The target is a tetratricopeptide repeat protein from Chthonomonas, possibly a single domain of it: MDDPSLKPLAQKYAQAEAALKAHPNDANAKKAYVNAAYNYAHTIEYVSDKLEPVIKYRAALLLYRKALAVDPNNAPCEREKDQIEAIYRTMPGGVPQE

The starting binder is an antibody Fv, numbered sequentially along each chain: VH: QVQLQQSGAELMKPGASVKISCKATGYSLTDYATEWVKQRPGHGLEWIGEISPKFRFINYNEKFKGKATFTADTSSNTAYMQLSSLTSEDSAVYYCARLALTKESYIDYWGQGTSVTVSS VL: DIKMTQSPSSMYASLGERVTITCKASQDIDDWLSWFQQKPGKSPKTLIYRTSNLMDGVPSRFSGSGSGQDYSLTISSLEYEDMGIYYCLQDEIGPRTFGSGTKLEIK

A model of the two together, with the target as the first chain:
Amino acid sequence: MDDPSLKPLAQKYAQAEAALKAHPNDANAKKAYVNAAYNYAHTIEYVSDKLEPVIKYRAALLLYRKALAVDPNNAPCEREKDQIEAIYRTMPGGVPQE
Amino acid sequence: QVQLQQSGAELMKPGASVKISCKATGYSLTDYATEWVKQRPGHGLEWIGEISPKFRFINYNEKFKGKATFTADTSSNTAYMQLSSLTSEDSAVYYCARLALTKESYIDYWGQGTSVTVSS
Amino acid sequence: DIKMTQSPSSMYASLGERVTITCKASQDIDDWLSWFQQKPGKSPKTLIYRTSNLMDGVPSRFSGSGSGQDYSLTISSLEYEDMGIYYCLQDEIGPRTFGSGTKLEIK
């Protein structure tokens, strides 16, 4: 991502990811990871229109999916994932698999 | 209480342009996609395309590229479709409809329709 | 574009009769099929989405079924208020495409 406003979110996400890898069963590490992934994905979605739509929605979708792999009952992530997938379904190429 | 209220009937000359409005009430236009559909008398339904203001996404049926242009005004919660270079083939009833952006996404509410008649 | 072949184009049926309307897609649409009813002088109304999910407020005599390329709408016991034109719509692959419609008349 080449939007400077995303750097703090990307750093916080990377820190939370590393902490979760080090302590995969820690409830606080899981919660921090899910929150960091959501905030990063959500900011990618609402960042200025300088970013190409296919790049930003694919990136956001992947982050929401990663958060849901850790917390499958996270309603905000699920809602955002479902919205992005609904938009992609009828586009050329369909829903991104990864 | 969800409602899509469309602008009134239009009688147009060939070559002109017309802009149809679709005002959403009971929900925010930005949370859904808005579909546009054409129905000619005695014909079926044709999908023109859709707009999602949140995602800055517009998807036109290739058949209608250059004919239809979608816009949305989030401050008035109103979607618009402009039809350009009108011909008799454009005489139809035009609907807006709401698409739920959910896992099982589907059209759930329809506007009342706007009749466009292009005279000779 | 996905062609939706809807049949019959029109039919007459009696009150209380079981009615079946079919749509065949030109390729697999993975159950992404909706059914709409349009009564005379009115806008379409969604009856069923994703093949078999009944919209809230739609009578339980309506049901949908199918998979792959072949889909059906069934009215278990026809009522007078069911007269109108029925359309299917596929939304698996853009552009979204409708069937040509089935006009259902009583008697």

The site is largely helical. On the target, Y57, I84, A86, I87 and M91 offer hydrophobic surface, bordered by polar Y46, Q83 and T90 and charged D49 and R89. Heavy CDR-H2 and CDR-H3 cover most of it, while the light chain meets target R89 and T90. Every structure and binding effect here is computed rather than measured.

## Mutant 1

Does heavy L101M/S105K strengthen, weaken or preserve predicted binding?

Result: It weakens it greatly, by this estimate. In the baseline, heavy L101 rests against target Q83, A86 and I87, and heavy S105 hydrogen-bonds to target R89. The mutant cannot be placed reliably. Lysine may repel that arginine and methionine may fit poorly, but neither is tested alone.

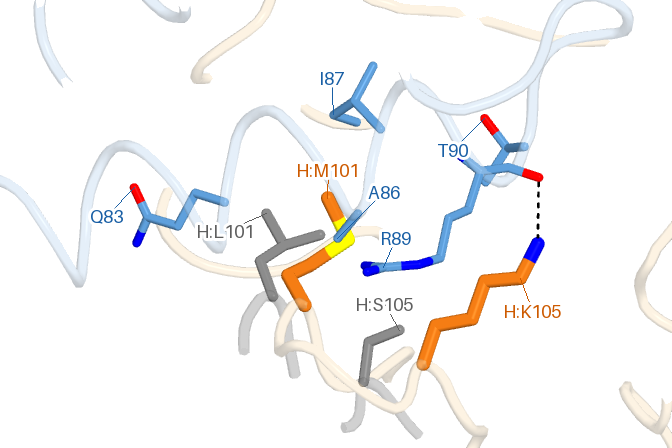
Heavy L101M/S105K near target Q83, A86, I87 and R89, with old side chains gray, new ones orange and target residues blue. Dashes in these pictures mark polar contacts in a single prediction; some don't hold up in repeat predictions, and the text doesn't count them.

## Mutant 2

Is binding lost with heavy F55Y and light R96L?

Result: No, it is predicted to be preserved. Heavy Y55 keeps phenylalanine's contacts with target Y57 and I87, loses target I84, reaches target E45 and hydrogen-bonds to target Q83. Light L96 removes a positive charge near target R89 and touches target T90. Heavy K54 loses its salt bridge to target E80, so gains and losses may cancel. The baseline stays.

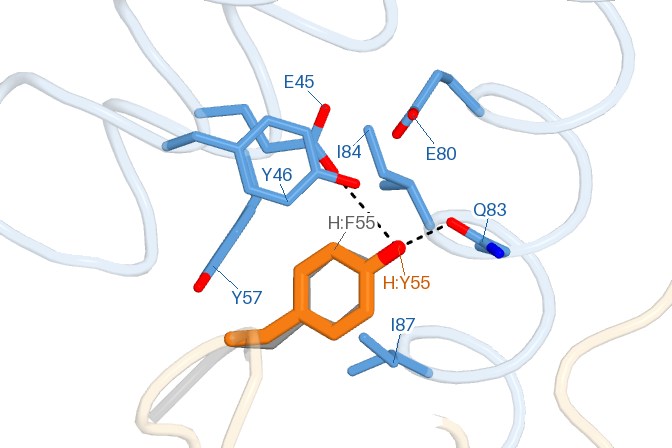
Heavy F55Y among target E45, Y57, Q83, I84 and I87.

## Mutant 3

Does heavy F57A impair binding?

Result: No, modelled binding is left about intact. Heavy F57 lies against target I87 and M91, whereas alanine only grazes I87. The ring seems dispensable here, perhaps offset by a new hydrogen bond from heavy N59 to the target T90 backbone. The substitution is not kept.

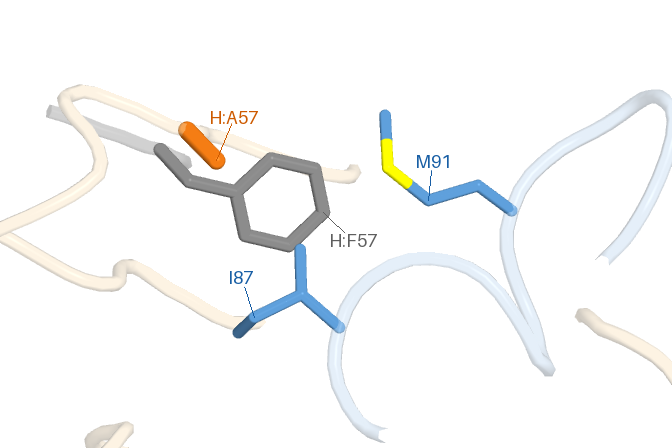
Heavy F57A beside target I87 and M91.

## Mutant 4

Can I order heavy S52A with light D91N without worrying about losing binding?

Result: Yes, binding is predicted to improve. Heavy 52 only brushes target I87 before and after. Light N91 gives up aspartate's salt bridge and backbone hydrogen bond to target R89, while heavy W47, E50 and N59 gain contacts with target T90. Closer seating around T90 may outweigh the lost charge pair. Both substitutions enter the baseline.

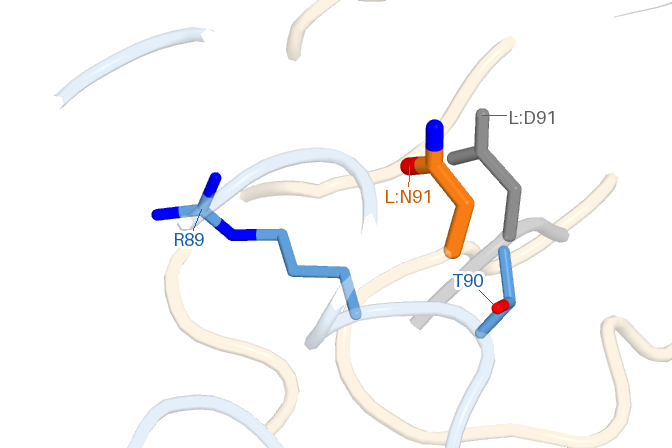
Light D91N near target R89 and T90.

## Mutant 5

What is the best estimate for heavy K54R with light W32Y: stronger, weaker or unchanged binding?

Result: Weaker, by this estimate. Heavy R54 keeps lysine's contacts with target Y46 and adds a hydrogen bond to target Q83. Light Y32 stays against target R89 and adds a hydrogen bond there. However, heavy W47 leaves target T90, and light G94 loses its backbone bond to target M91. Those losses may matter more than the gains.

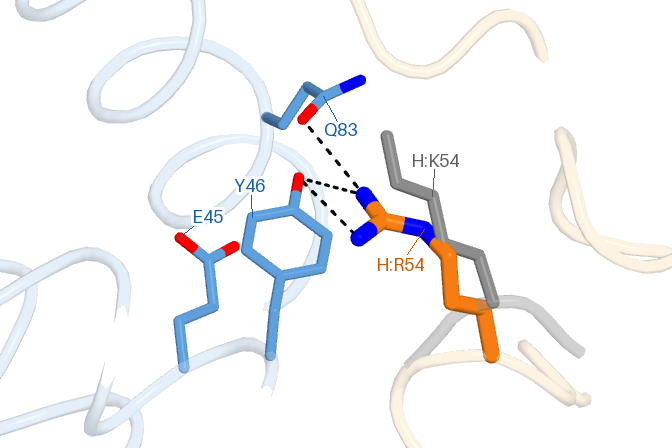
Heavy K54R near target E45, Y46 and Q83.

## Mutant 6

Is binding lost with heavy K54R/F57L?

Result: Yes, predicted binding declines. Heavy R54 adds a hydrogen bond to target Q83 and a salt bridge to target E80. Heavy L57 leaves target I87 and M91 for target P53 and Y57. Since alanine was tolerated there on the earlier baseline, leucine's new position seems a likelier problem than the missing ring, though it is not isolated.

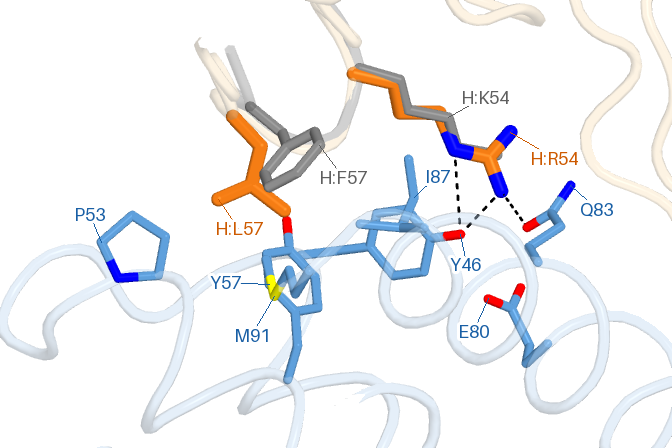
Heavy K54R/F57L with target Y46, P53, Y57, E80, I87 and M91.

## Mutant 7

Does heavy K54R with light R96V impair binding?

Result: No, computed binding is about the same. Heavy R54 still lies against target Y46 but lacks lysine's hydrogen bond. Light V96 sits against target T90, which arginine hardly reached, while heavy N59 loses its bond to T90. K54R is therefore tolerable in this pairing, but the baseline stays.

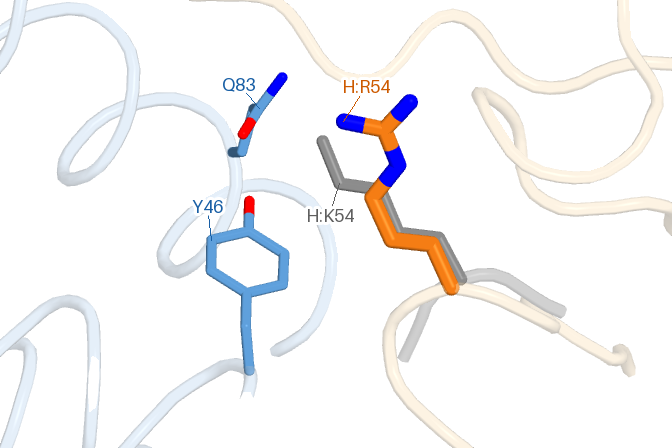
Heavy K54R beside target Y46 and Q83.

## Mutant 8

Can I order heavy F55Y/F57L without risking binding?

Result: No, predicted binding drops sharply. The baseline's phenylalanines together cover target Y57, Q83, I87 and M91, and the mutant has no dependable placement. F55Y was tolerated in mutant 2, so suspicion falls on F57L or on altering both neighbors at once.

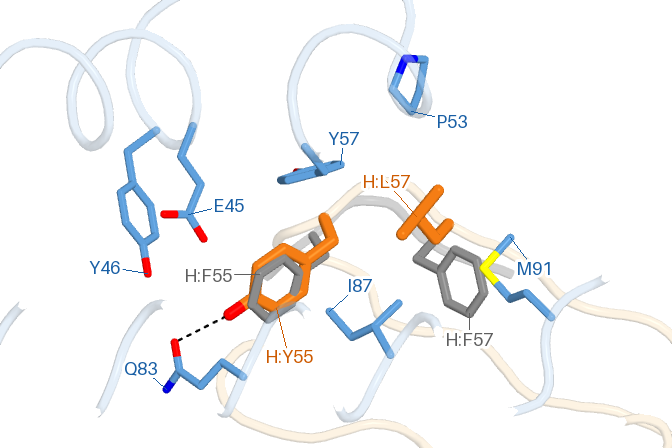
Heavy F55Y/F57L near target Y57, Q83, I87 and M91.

## Mutant 9

Would you estimate that heavy L101Q/K103S strengthens, weakens or preserves binding?

Result: It weakens it, by this estimate. Heavy Q101 makes no lasting contact where leucine covered target Q83, A86 and I87, plausibly because an amide suits that surface poorly. Heavy S103 still touches target D82, but lacks lysine's complementary charge. Either substitution could contribute.

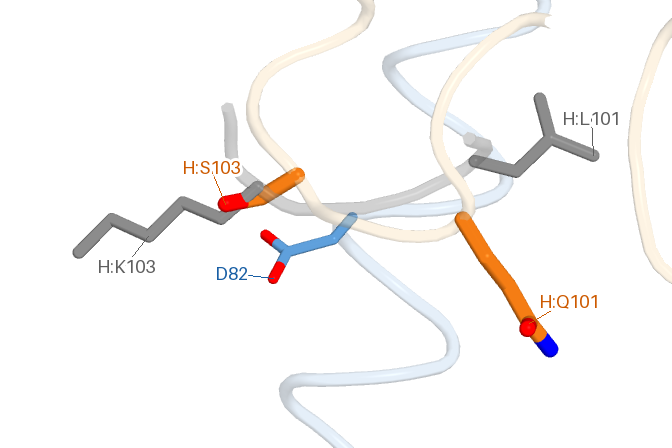
Heavy L101Q/K103S near target D82, with the old binder laid onto the new pose.

## Mutant 10

Is binding lost with heavy T102Y?

Result: Yes, modelled binding declines steeply. Heavy T102 skims target D82 and A86. Tyrosine only skims D82, and neighboring heavy K103 loses its contact with that aspartate. The bulky ring may displace CDR-H3, although these small contact changes do not fully explain so large a drop.

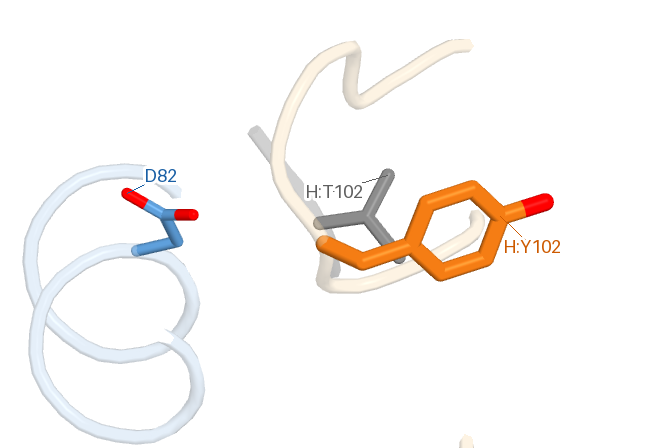
Heavy T102Y beside target D82.

## Mutant 11

Does heavy L101H with light R96Q impair binding?

Result: Yes, predicted binding is severely impaired, and no reliable arrangement emerges. Light R96 had little contact to lose, whereas heavy L101 lay against target Q83, A86 and I87. Methionine, glutamine and histidine at heavy 101 all appear in poorer mutants, suggesting a preference for leucine, though each comes with another substitution.

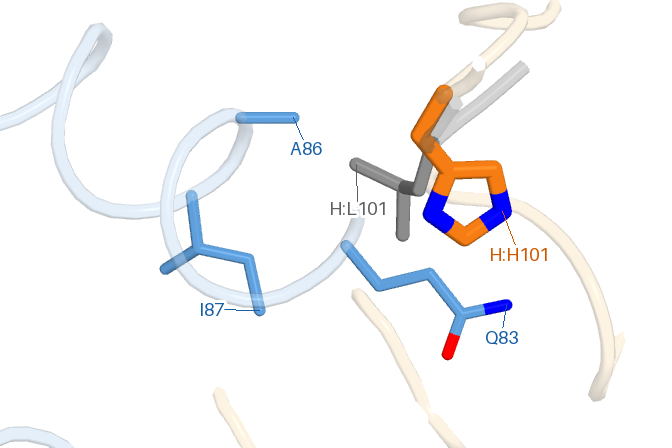
Heavy L101H near target Q83, A86 and I87.

## Mutant 12

Is light R96W safe to order without losing binding?

Result: Yes, binding is expected to improve. Where arginine scarcely met target T90, tryptophan lies against target R89 and T90 and hydrogen-bonds to the R89 backbone. This comes despite light E92 losing its salt bridge to R89. Leucine and valine gave no net gain in their pairings, so the indole's broad face and NH donor probably matter beyond removing charge. R96W joins the baseline.

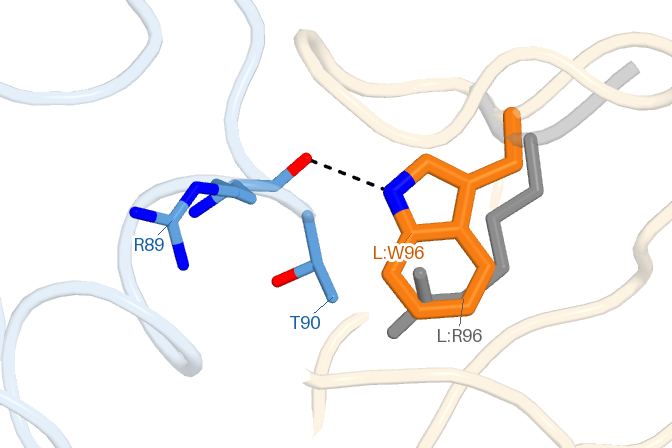
Light R96W beside target R89 and T90.

## Mutant 13

Does heavy L99Y with light I93Q strengthen, weaken or preserve predicted binding?

Result: It strengthens it, by this estimate. Heavy L99 had no persistent contact, but tyrosine reaches target A86 and T90 and hydrogen-bonds to the A86 backbone. Light Q93 trades isoleucine's contact with target P92 for hydrogen bonds to the backbone of target R89 and G93. Heavy E50 also gains a bond to T90. Both substitutions plausibly help by engaging exposed backbone, and both are carried forward.

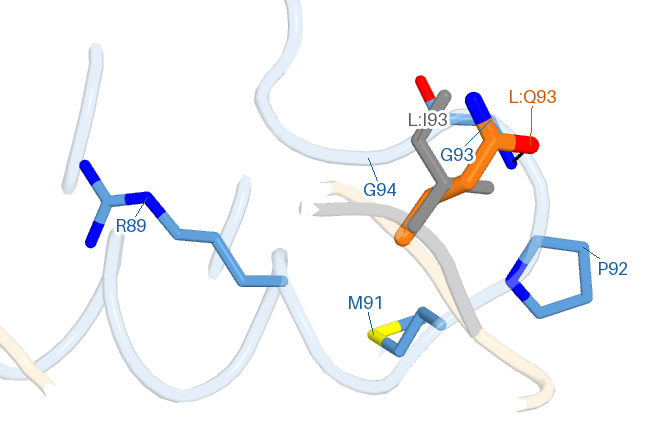
Light I93Q near target R89, M91, P92 and G93.

## Mutant 14

Is binding lost with heavy Y99E/S105Y?

Result: Yes, computed binding falls greatly. Heavy E99 loses tyrosine's hold on target A86 and T90. Heavy Y105 picks up the bond to the A86 backbone but gives up serine's bond to target R89. Heavy E50, heavy L101 and light Q93 also lose contacts, suggesting that a tyrosine at heavy 105 cannot stand in for the one at 99.

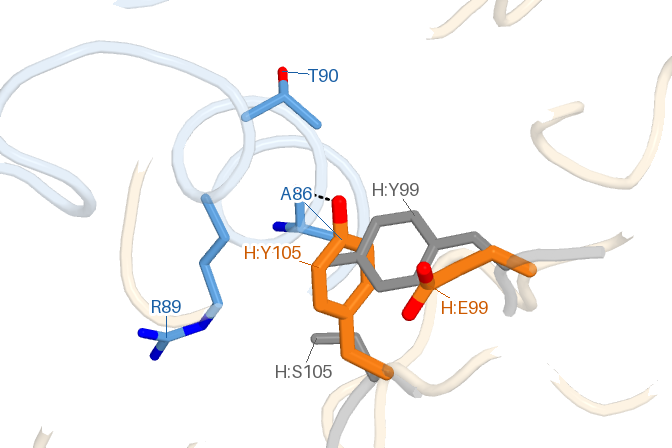
Heavy Y99E/S105Y near target A86, R89 and T90.

## Mutant 15

Does heavy K103Y with light W96Y impair binding?

Result: Yes, predicted binding is badly impaired. Heavy Y103 still touches target D82, without a positive charge. Light Y96 lies against target R89 and T90 but lacks tryptophan's hydrogen bond to the R89 backbone. Heavy Y99 also disengages from target A86 and T90, so the cost appears to spread beyond the substituted positions.

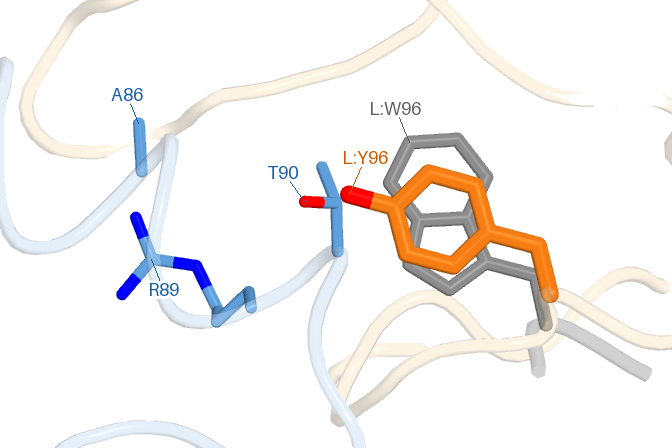
Light W96Y near target A86, R89 and T90.

## What the predictions favor

The best design is mutant 13, carrying heavy S52A/L99Y and light D91N/I93Q/R96W. It is predicted to bind far better than the start: VH: QVQLQQSGAELMKPGASVKISCKATGYSLTDYATEWVKQRPGHGLEWIGEIAPKFRFINYNEKFKGKATFTADTSSNTAYMQLSSLTSEDSAVYYCARYALTKESYIDYWGQGTSVTVSS VL: DIKMTQSPSSMYASLGERVTITCKASQDIDDWLSWFQQKPGKSPKTLIYRTSNLMDGVPSRFSGSGSGQDYSLTISSLEYEDMGIYYCLQNEQGPWTFGSGTKLEIK

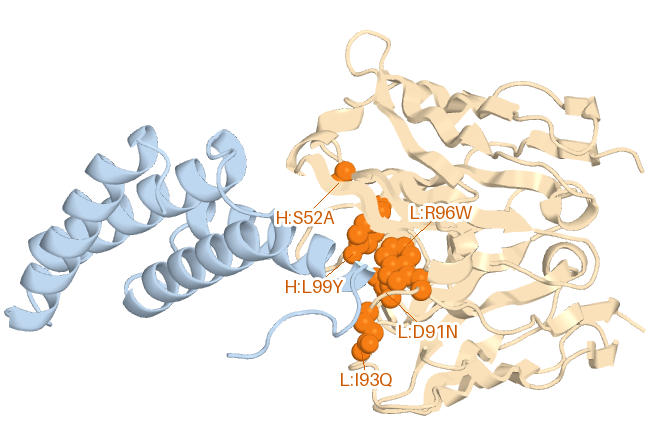
The final complex, with the target pale blue, the binder pale orange and side chains that differ from the start as orange spheres.

The predictions favor hydrophobic cover over target I87 and its neighbors, supplied by heavy F55 and L101. Around target A86, R89 and T90 they favor aromatics that also donate hydrogen bonds to backbone, namely heavy Y99 and light W96. Polar heavy E50 and N59 hold target T90, while light Q93 and G94 bond to the backbone from target R89 into the following loop. At the edges, heavy K54 meets target Y46, and positive heavy R56 and K103 face target D49 and D82.

The predictions argue most directly against bulk at heavy 102. Paired substitutions also caution against leucine at heavy 57, replacing heavy L101 or K103, glutamate at heavy 99 and large residues at heavy 105. Extra salt bridges or hydrogen bonds alone do not ensure a predicted gain, so the close fit around target A86 to T90 is the feature to protect.